# Fitting a β-sheet minibinder to peptidyl-tRNA hydrolase

A phenylalanine offers its ring from a β-strand of the target, a viral peptidyl-tRNA hydrolase. Around it, leucines and tyrosines extend a nonpolar surface, bordered by helices that carry acids and amides. The structures and binding effects described here were all computed, and experiments might tell a different story.

Target sequence: MGERTLPERTGTTKEELERMASQIKSNPEEIIGKAYILLRKDLEMPEGKLAAQAGHAMDLLWDYMRTDASDEEIEEFDKWHDSGRRKIILRLKDESDMIKINNKLIEEGFKPHLIYDYGINFFDGLTFTGLVLLSTKEVKTLKRVRVY

Starting binder, 93 residues: DLVRAVREYLLSQPGARRYGNQIQMSISPPGEPDPPFQLFIRVRKNSLSGNARVIVNVYDKRKERSRIYLLDVSSREEAERRFQEIVAEVRSQ

Structure prediction before any mutation:
């Protein structure tokens, strides 16, 4: 019968914990940027489906960064990602509002991503449910868009 | 690669521009001074088949409604043919 030994575990001392806590308090990581997730309210998505759209939005951002993003866009993404990955969920009234907001964001110089859902379970087919935009800069188009 | 070839074709269309993962263009029926149709196009790989998946949202500004086409094409030539069919349909309205 083989001898079994547990890995050695060293407890963190009170001094180490206090030092770590002090570093956290005195390390004011600025929150840099936001991921703006804009979702159509008119679709009346149930809570679980709505949450899934935020997941889709993050999938789109990561895929873009891995495939098509410029070095400048990747640097912006890294600053946001490493400073807290702040997200805000805003509402779009309907499809017309989504298209209008998308076009205004582009005119302001941003590159929003269209969020789509194949509509397997809830929607009747392929549906564009919203937009996602990452920005470390002020987004004037979105200043008056309501929280979802 | 097929996705790149299809994307290049779409970007070669008159007035096509790329914004992130969107390709946009406007289409006017003949004699229309203000294009009533705006297309929002997305191309991705279908990793299960190797095909290119092309989502074309045709937004009618006057009706404030879209018609959405899903193309799953195995060649650039197929994408060209099916996209031009959509364009012709839109221009006939």
């Amino acid at each position: 019968m083989g001898e079994r030994t547990l890995p050695e575990r060293t407890g963190t001392t009170k001094e180490e914990l206090e030092r770590m806590a002090s570093q956290i308090k005195s390390n004011p990581e600025e929150i840099i940027g936001k991921a703006y997730i804009l979702l159509r309210k008119d679709l009346e998505m149930p809570e679980g489906k709505l949450a899934a759209q935020a997941g889709h939005a993050m999938d789109l951002l990561w895929d873009y960064m891995r495939t098509d993003a410029s070095d400048e866009e990747i640097e912006e993404f890294d600053k946001w990602h490493d400073s807290g990955r702040r997200k805000i969920i805003l509402r779009l009234k309907d499809e017309s509002d989504m298209i209008k907001i998308n076009n205004k964001l582009i005119e302001e110089g941003f590159k929003p991503h269209l969020i789509y859902d194949y509509g397997i379970n809830f929607f009747d087919g392929l549906t564009f449910t919203g937009l996602v935009l990452l920005s470390t800069k002020e987004v004037k188009t979105l200043k008056r868009v309501r929280v979802y | 690669d097929l996705v790149r070839a299809v994307r290049e074709y779409l970007l070669s269309q008159p007035g096509a521009r790329r914004y992130g993962n969107q390709i946009q263009m406007s289409i006017s029926p003949p004699g229309e001074p203000d294009p009533p149709f705006q297309l929002f196009i997305r191309v991705r790989k279908n990793s299960l088949s190797g095909n290119a998946r092309v989502i074309v949202n045709v937004y009618d500004k006057r009706k404030e409604r879209s018609r959405i086409y899903l193309l799953d094409v195995s060649s650039r030539e197929e994408a060209e043919r099916r996209f031009q069919e959509i364009v012709a349909e839109v221009r006939s309205q």

The binder met this site with its own strands. Each mutant was built on and compared with the template, meaning the best design up to that point.

## 1. R18Q and N57K

Two swaps came together: R18Q, where the binder's first-strand arginine formed a salt bridge with target D68, and N57K, where a fourth-strand asparagine rested on target F128. Their predicted effect was to reduce binding greatly, and the mutant could not be placed reliably. A charged lysine may suit the phenylalanine's surroundings poorly, but neither swap can be blamed individually.

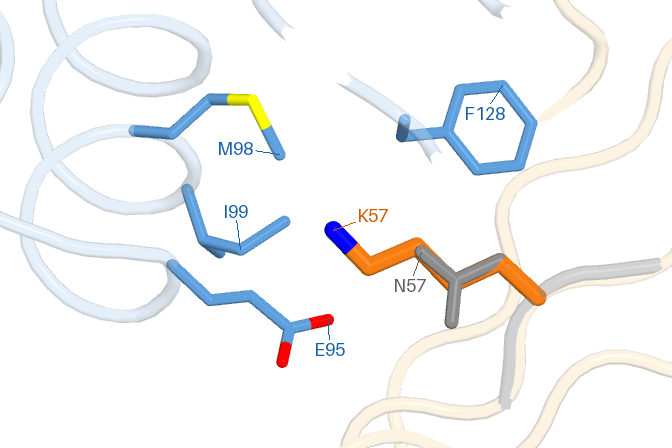
N57K laid onto the earlier design's pose, with the old side chain gray, the new one orange, and target E95, M98, I99 and F128 blue. Here and below, any dashes link polar atoms that lie close in one sampled model; a bond that most other predictions lack is treated as absent in the text.

## 2. Q38F

Q38F replaced a glutamine on the binder's third strand that hydrogen-bonded to target N103. By the model's reckoning, this was a far weaker binder than the template, with no trustworthy docking. A phenyl ring cannot pair with an amide as glutamine does, and its bulk may have added to the trouble.

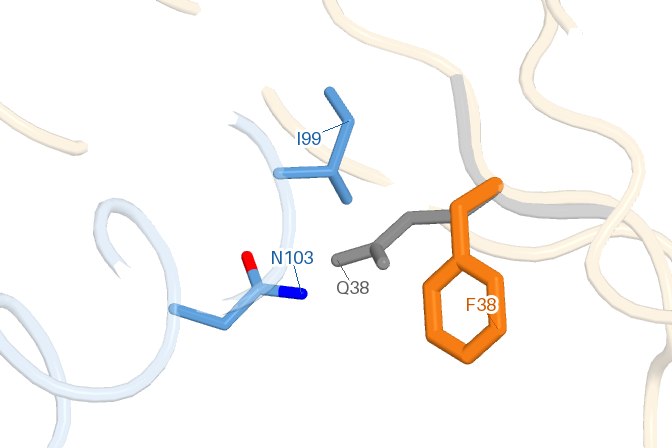
Q38F laid onto the earlier design's pose, beside target I99 and N103.

## 3. S66D

On the binder's fifth strand, S66 made a hydrogen bond to target E95. S66D was predicted to be highly detrimental, and the position of the binder became uncertain. The likely reason is electrostatic, since a hydroxyl donor gave way to a carboxylate facing another carboxylate.

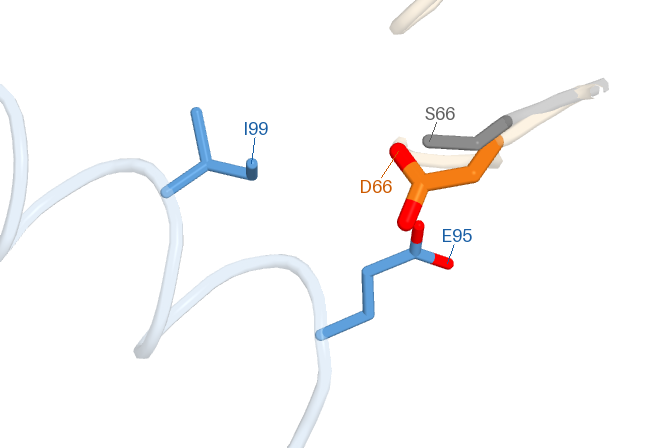
S66D laid onto the earlier design's pose, near target E95 and I99.

## 4. Q22F and Y59F

This mutant combined Q22F with Y59F. The binder's second-strand Q22 hydrogen-bonded to target N102 and the P112 backbone while lying against L114; its fourth-strand Y59 leaned on target I99. The pair cut predicted binding sharply, leaving no dependable complex. I suspect the loss of the glutamine's hydrogen bonds, because the other swap removed only a hydroxyl, but the two were not separated.

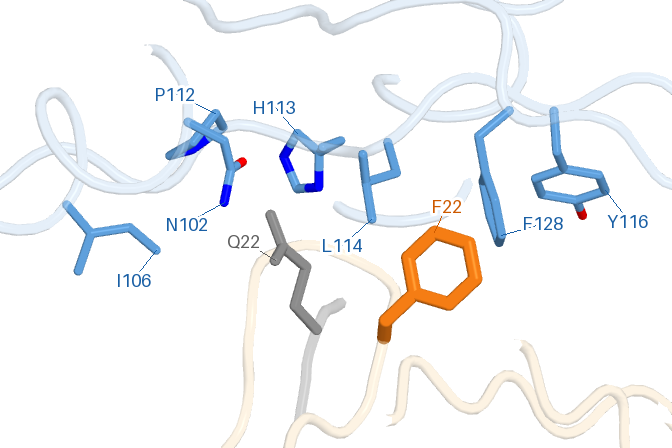
Q22F with target N102, I106, P112, H113, L114, Y116 and F128.

## 5. N21T

N21T altered a binder loop residue that both touched and hydrogen-bonded to target H113. The model judged the mutant a much weaker binder and found no convincing placement for it. Threonine is polar too, but its shorter reach and β-branch probably kept it from meeting the histidine in the same way.

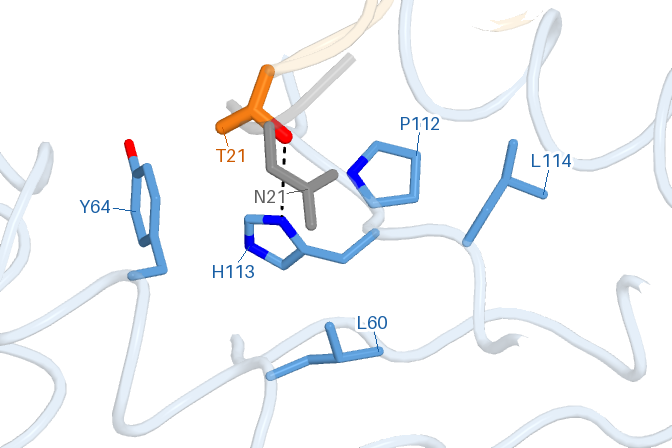
N21T with target L60, Y64, P112, H113 and L114.

## 6. R42V and Y59W

R42V replaced a third-strand arginine that lay against target L60 and Y116 and hydrogen-bonded to the L114 backbone. It came with Y59W, at the binder tyrosine resting on target I99. Together they were predicted to be strongly beneficial, and this mutant became the template.

Binder V42 sat on target L114 and Y116, while W59 spread across target E95, S96 and I99. The binder's N21 gained hydrogen bonds involving its own backbone with target H113 and the backbone of target L114. Binder R18 added packing against target D68, and binder R44 lost a salt bridge to target D63. A compact valine and a broad indole plausibly let the surfaces fit more closely, though the credit belongs to the pair.

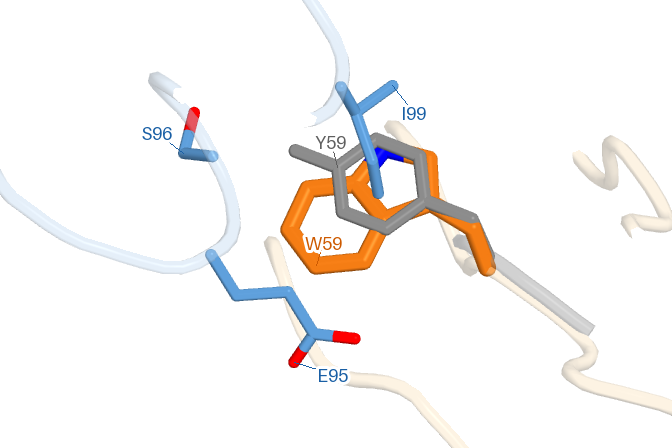
Y59W against target E95, S96 and I99.

## 7. R18Y

R18Y exchanged the binder arginine that now both packed against target D68 and formed a salt bridge with it. It did essentially nothing to predicted binding, and the template stayed. The tyrosine hydrogen-bonded to the same aspartate, suggesting that a neutral donor with enough reach could stand in for the charge.

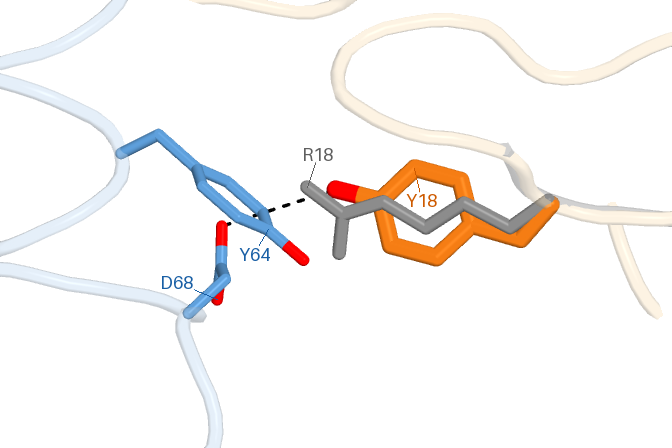
R18Y near target Y64 and D68.

## 8. Y19F

Y19F removed the hydroxyl from a first-strand binder residue lying on target I106. The mutant was modelled as binding about as well as the template and was not kept. Phenylalanine covered the same isoleucine, so the ring apparently did the work.

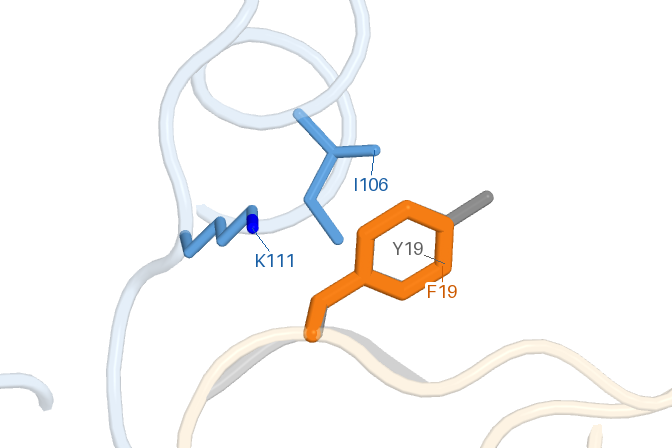
Y19F beside target I106 and K111.

## 9. N57L

In this template, binder N57 touched target F128 and also hydrogen-bonded to target E95. N57L was predicted to benefit binding and was carried forward.

Leucine kept the F128 contact without the hydrogen bond. Elsewhere, binder E64 gained a hydrogen bond to target S96, and binder R44 came off target Y116. An aromatic ring probably favors a hydrocarbon neighbor over an amide that must shed water on burial. That reading also fits the poor showing of the lysine-containing first mutant.

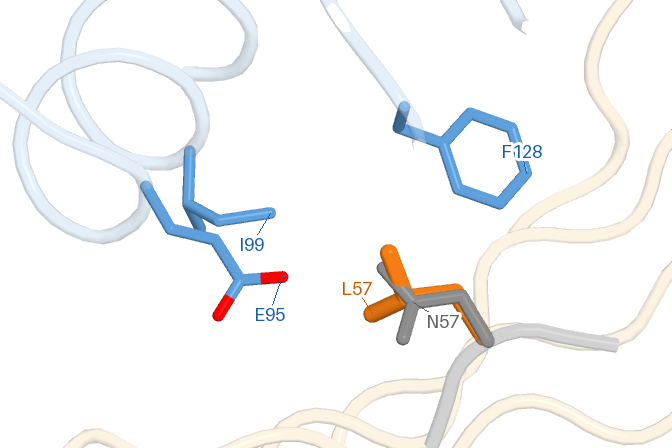
N57L with target E95, I99 and F128.

## 10. I55L and S66R

I55L changed a fourth-strand residue that touched target Y116, L126 and F128, and S66R changed the serine bonded to target E95. The pair left computed binding about where it was, so neither was adopted.

Binder L55 held Y116 and L126 but lost F128, while binder R66 lay along E95 and formed a salt bridge with it. The binder's W59 lost its contact with that glutamate, and its R44 returned to target Y116. Gains and losses may have cancelled, or both swaps may have mattered little.

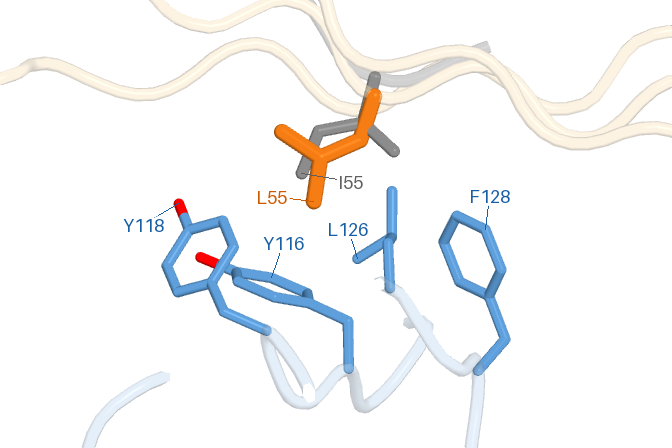
I55L among target Y116, Y118, L126 and F128.

## 11. G20N

G20N added a side chain to a binder loop glycine that only grazed target Y64, K111, P112 and H113. By the model's estimate, the mutant was a weaker binder, and it was dropped.

The asparagine hydrogen-bonded to target Y64, H113 and the K111 backbone, packing against those residues too, and binder Y19 reached target K111. However, binder N21 lost its backbone hydrogen bond to target H113, and binder R18 lost its packing on target D68. Making room for the side chain may have shifted the loop at a cost the new contacts could not repay.

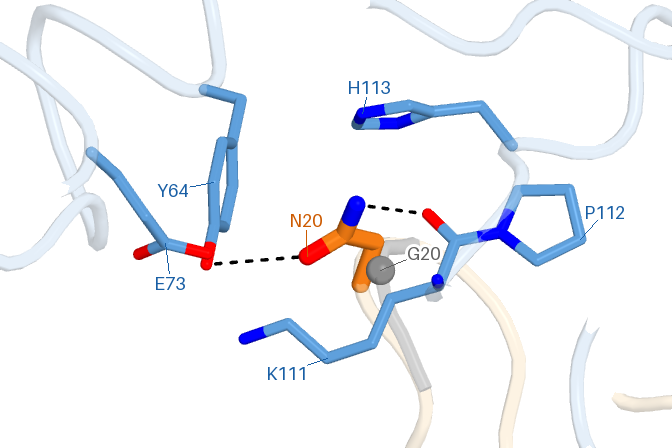
G20N with target Y64, E73, K111, P112 and H113.

## 12. V42L

V42L lengthened the binder side chain resting on target L114 and Y116. The swap was predicted to be neutral, and valine remained. Leucine kept those contacts and reached target F128, while binder L70 picked up target L126. Either aliphatic residue seemed to serve, with no evident reward for the extra packing.

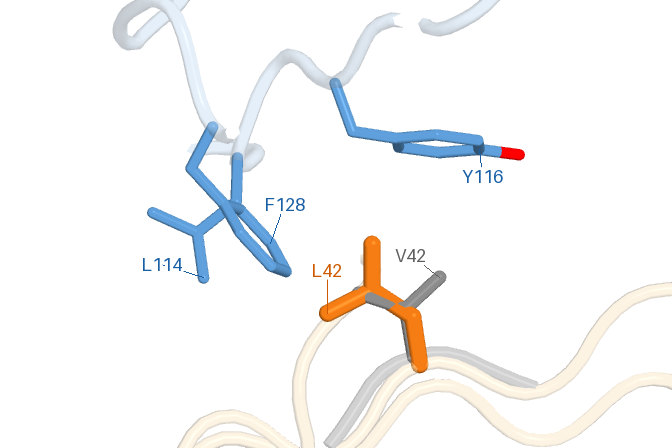
V42L against target L114, Y116 and F128.

## 13. R53F

On the binder's fourth strand, R53 lay against target Y118 and hydrogen-bonded to it. R53F made no appreciable difference to predicted binding and was set aside. The ring kept the packing without the hydrogen bond. Meanwhile, binder R44 touched target Y116 and bonded to Y118, and binder L70 met target L126, perhaps making up the loss.

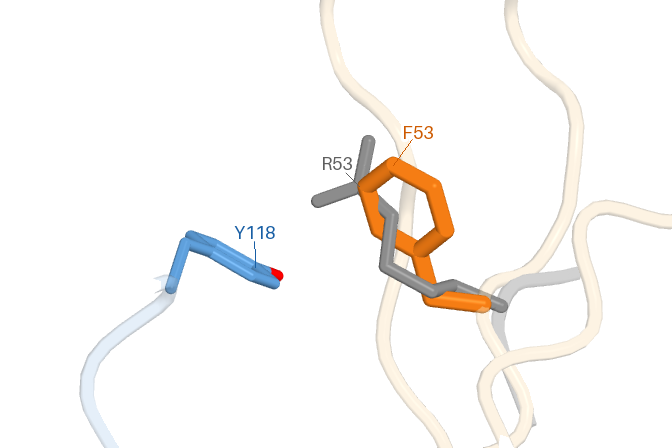
R53F beside target Y118.

## 14. E64L

E64L replaced the fifth-strand glutamate that hydrogen-bonded to target S96. The model rated the mutant about as good a binder as the template, which was retained. Leucine hardly reached the serine, so that hydrogen bond was probably worth little.

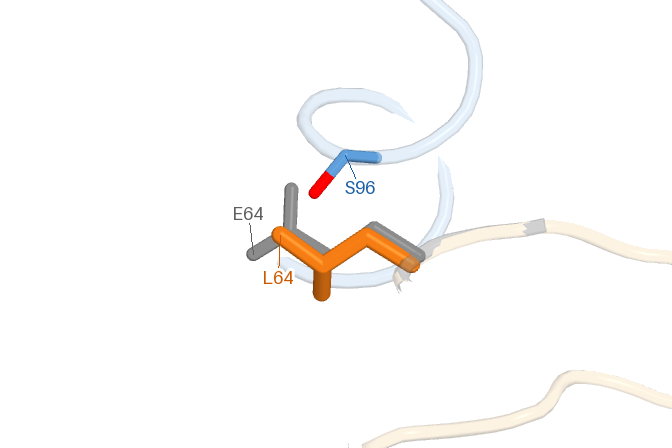
E64L near target S96.

## 15. R53D

R53D reversed the charge of the binder arginine that packed against and hydrogen-bonded to target Y118. It was predicted to help binding and became the template.

The aspartate kept a hydrogen bond to Y118, and binder R44 now packed on target Y116 and Y118 while bonding to the latter. Perhaps an acid steadied R44 on the neighboring strand, where another arginine had repelled it. Simply removing the arginine seemed insufficient, since R53F brought similar R44 contacts without a predicted gain.

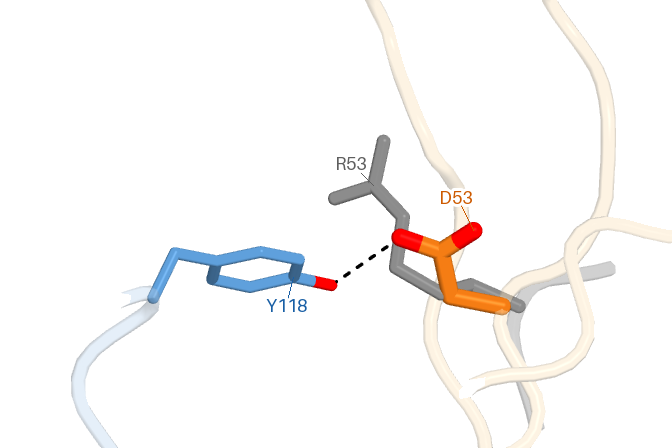
R53D beside target Y118.

## The final design

The best design carried R42V, R53D, N57L and Y59W. It was predicted to bind far better than the starting binder, with a confidently modelled interface.

Final sequence: DLVRAVREYLLSQPGARRYGNQIQMSISPPGEPDPPFQLFIVVRKNSLSGNADVIVLVWDKRKERSRIYLLDVSSREEAERRFQEIVAEVRSQ

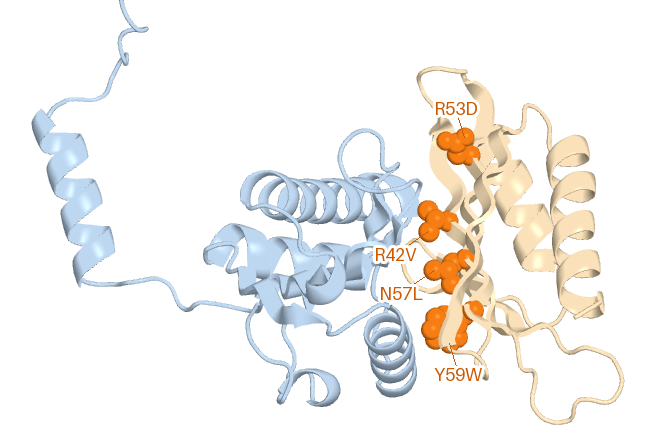
The final complex, with the target pale blue, the binder pale orange, and side chains that differ from the start as orange spheres.

## What this target wants

The predictions favor a nonpolar center over target L114, Y116, L126 and F128: valine or leucine at binder position 42, leucine at 57, and aliphatic support from 55, 68 and 70. They favor aromatic cover nearby, with tyrosine or phenylalanine at binder 19 on target I106, and F40 and W59 on target I99, although the tryptophan's benefit was seen only together with V42.

Around that center, the models favor specific polar partners: binder N21 for target H113, Q38 for N103, D53 with R44 for Y118, and probably Q22 for N102. Binder 18 accepted arginine or tyrosine opposite target D68, and binder 64 appeared forgiving.

The predictions argue against an acid at binder 66 facing target E95, phenylalanine at 38, and threonine at 21 or asparagine at 20 in the binder's loop. Lysine at 57 and phenylalanine at 22 are also suspect, though each was tried only alongside another swap.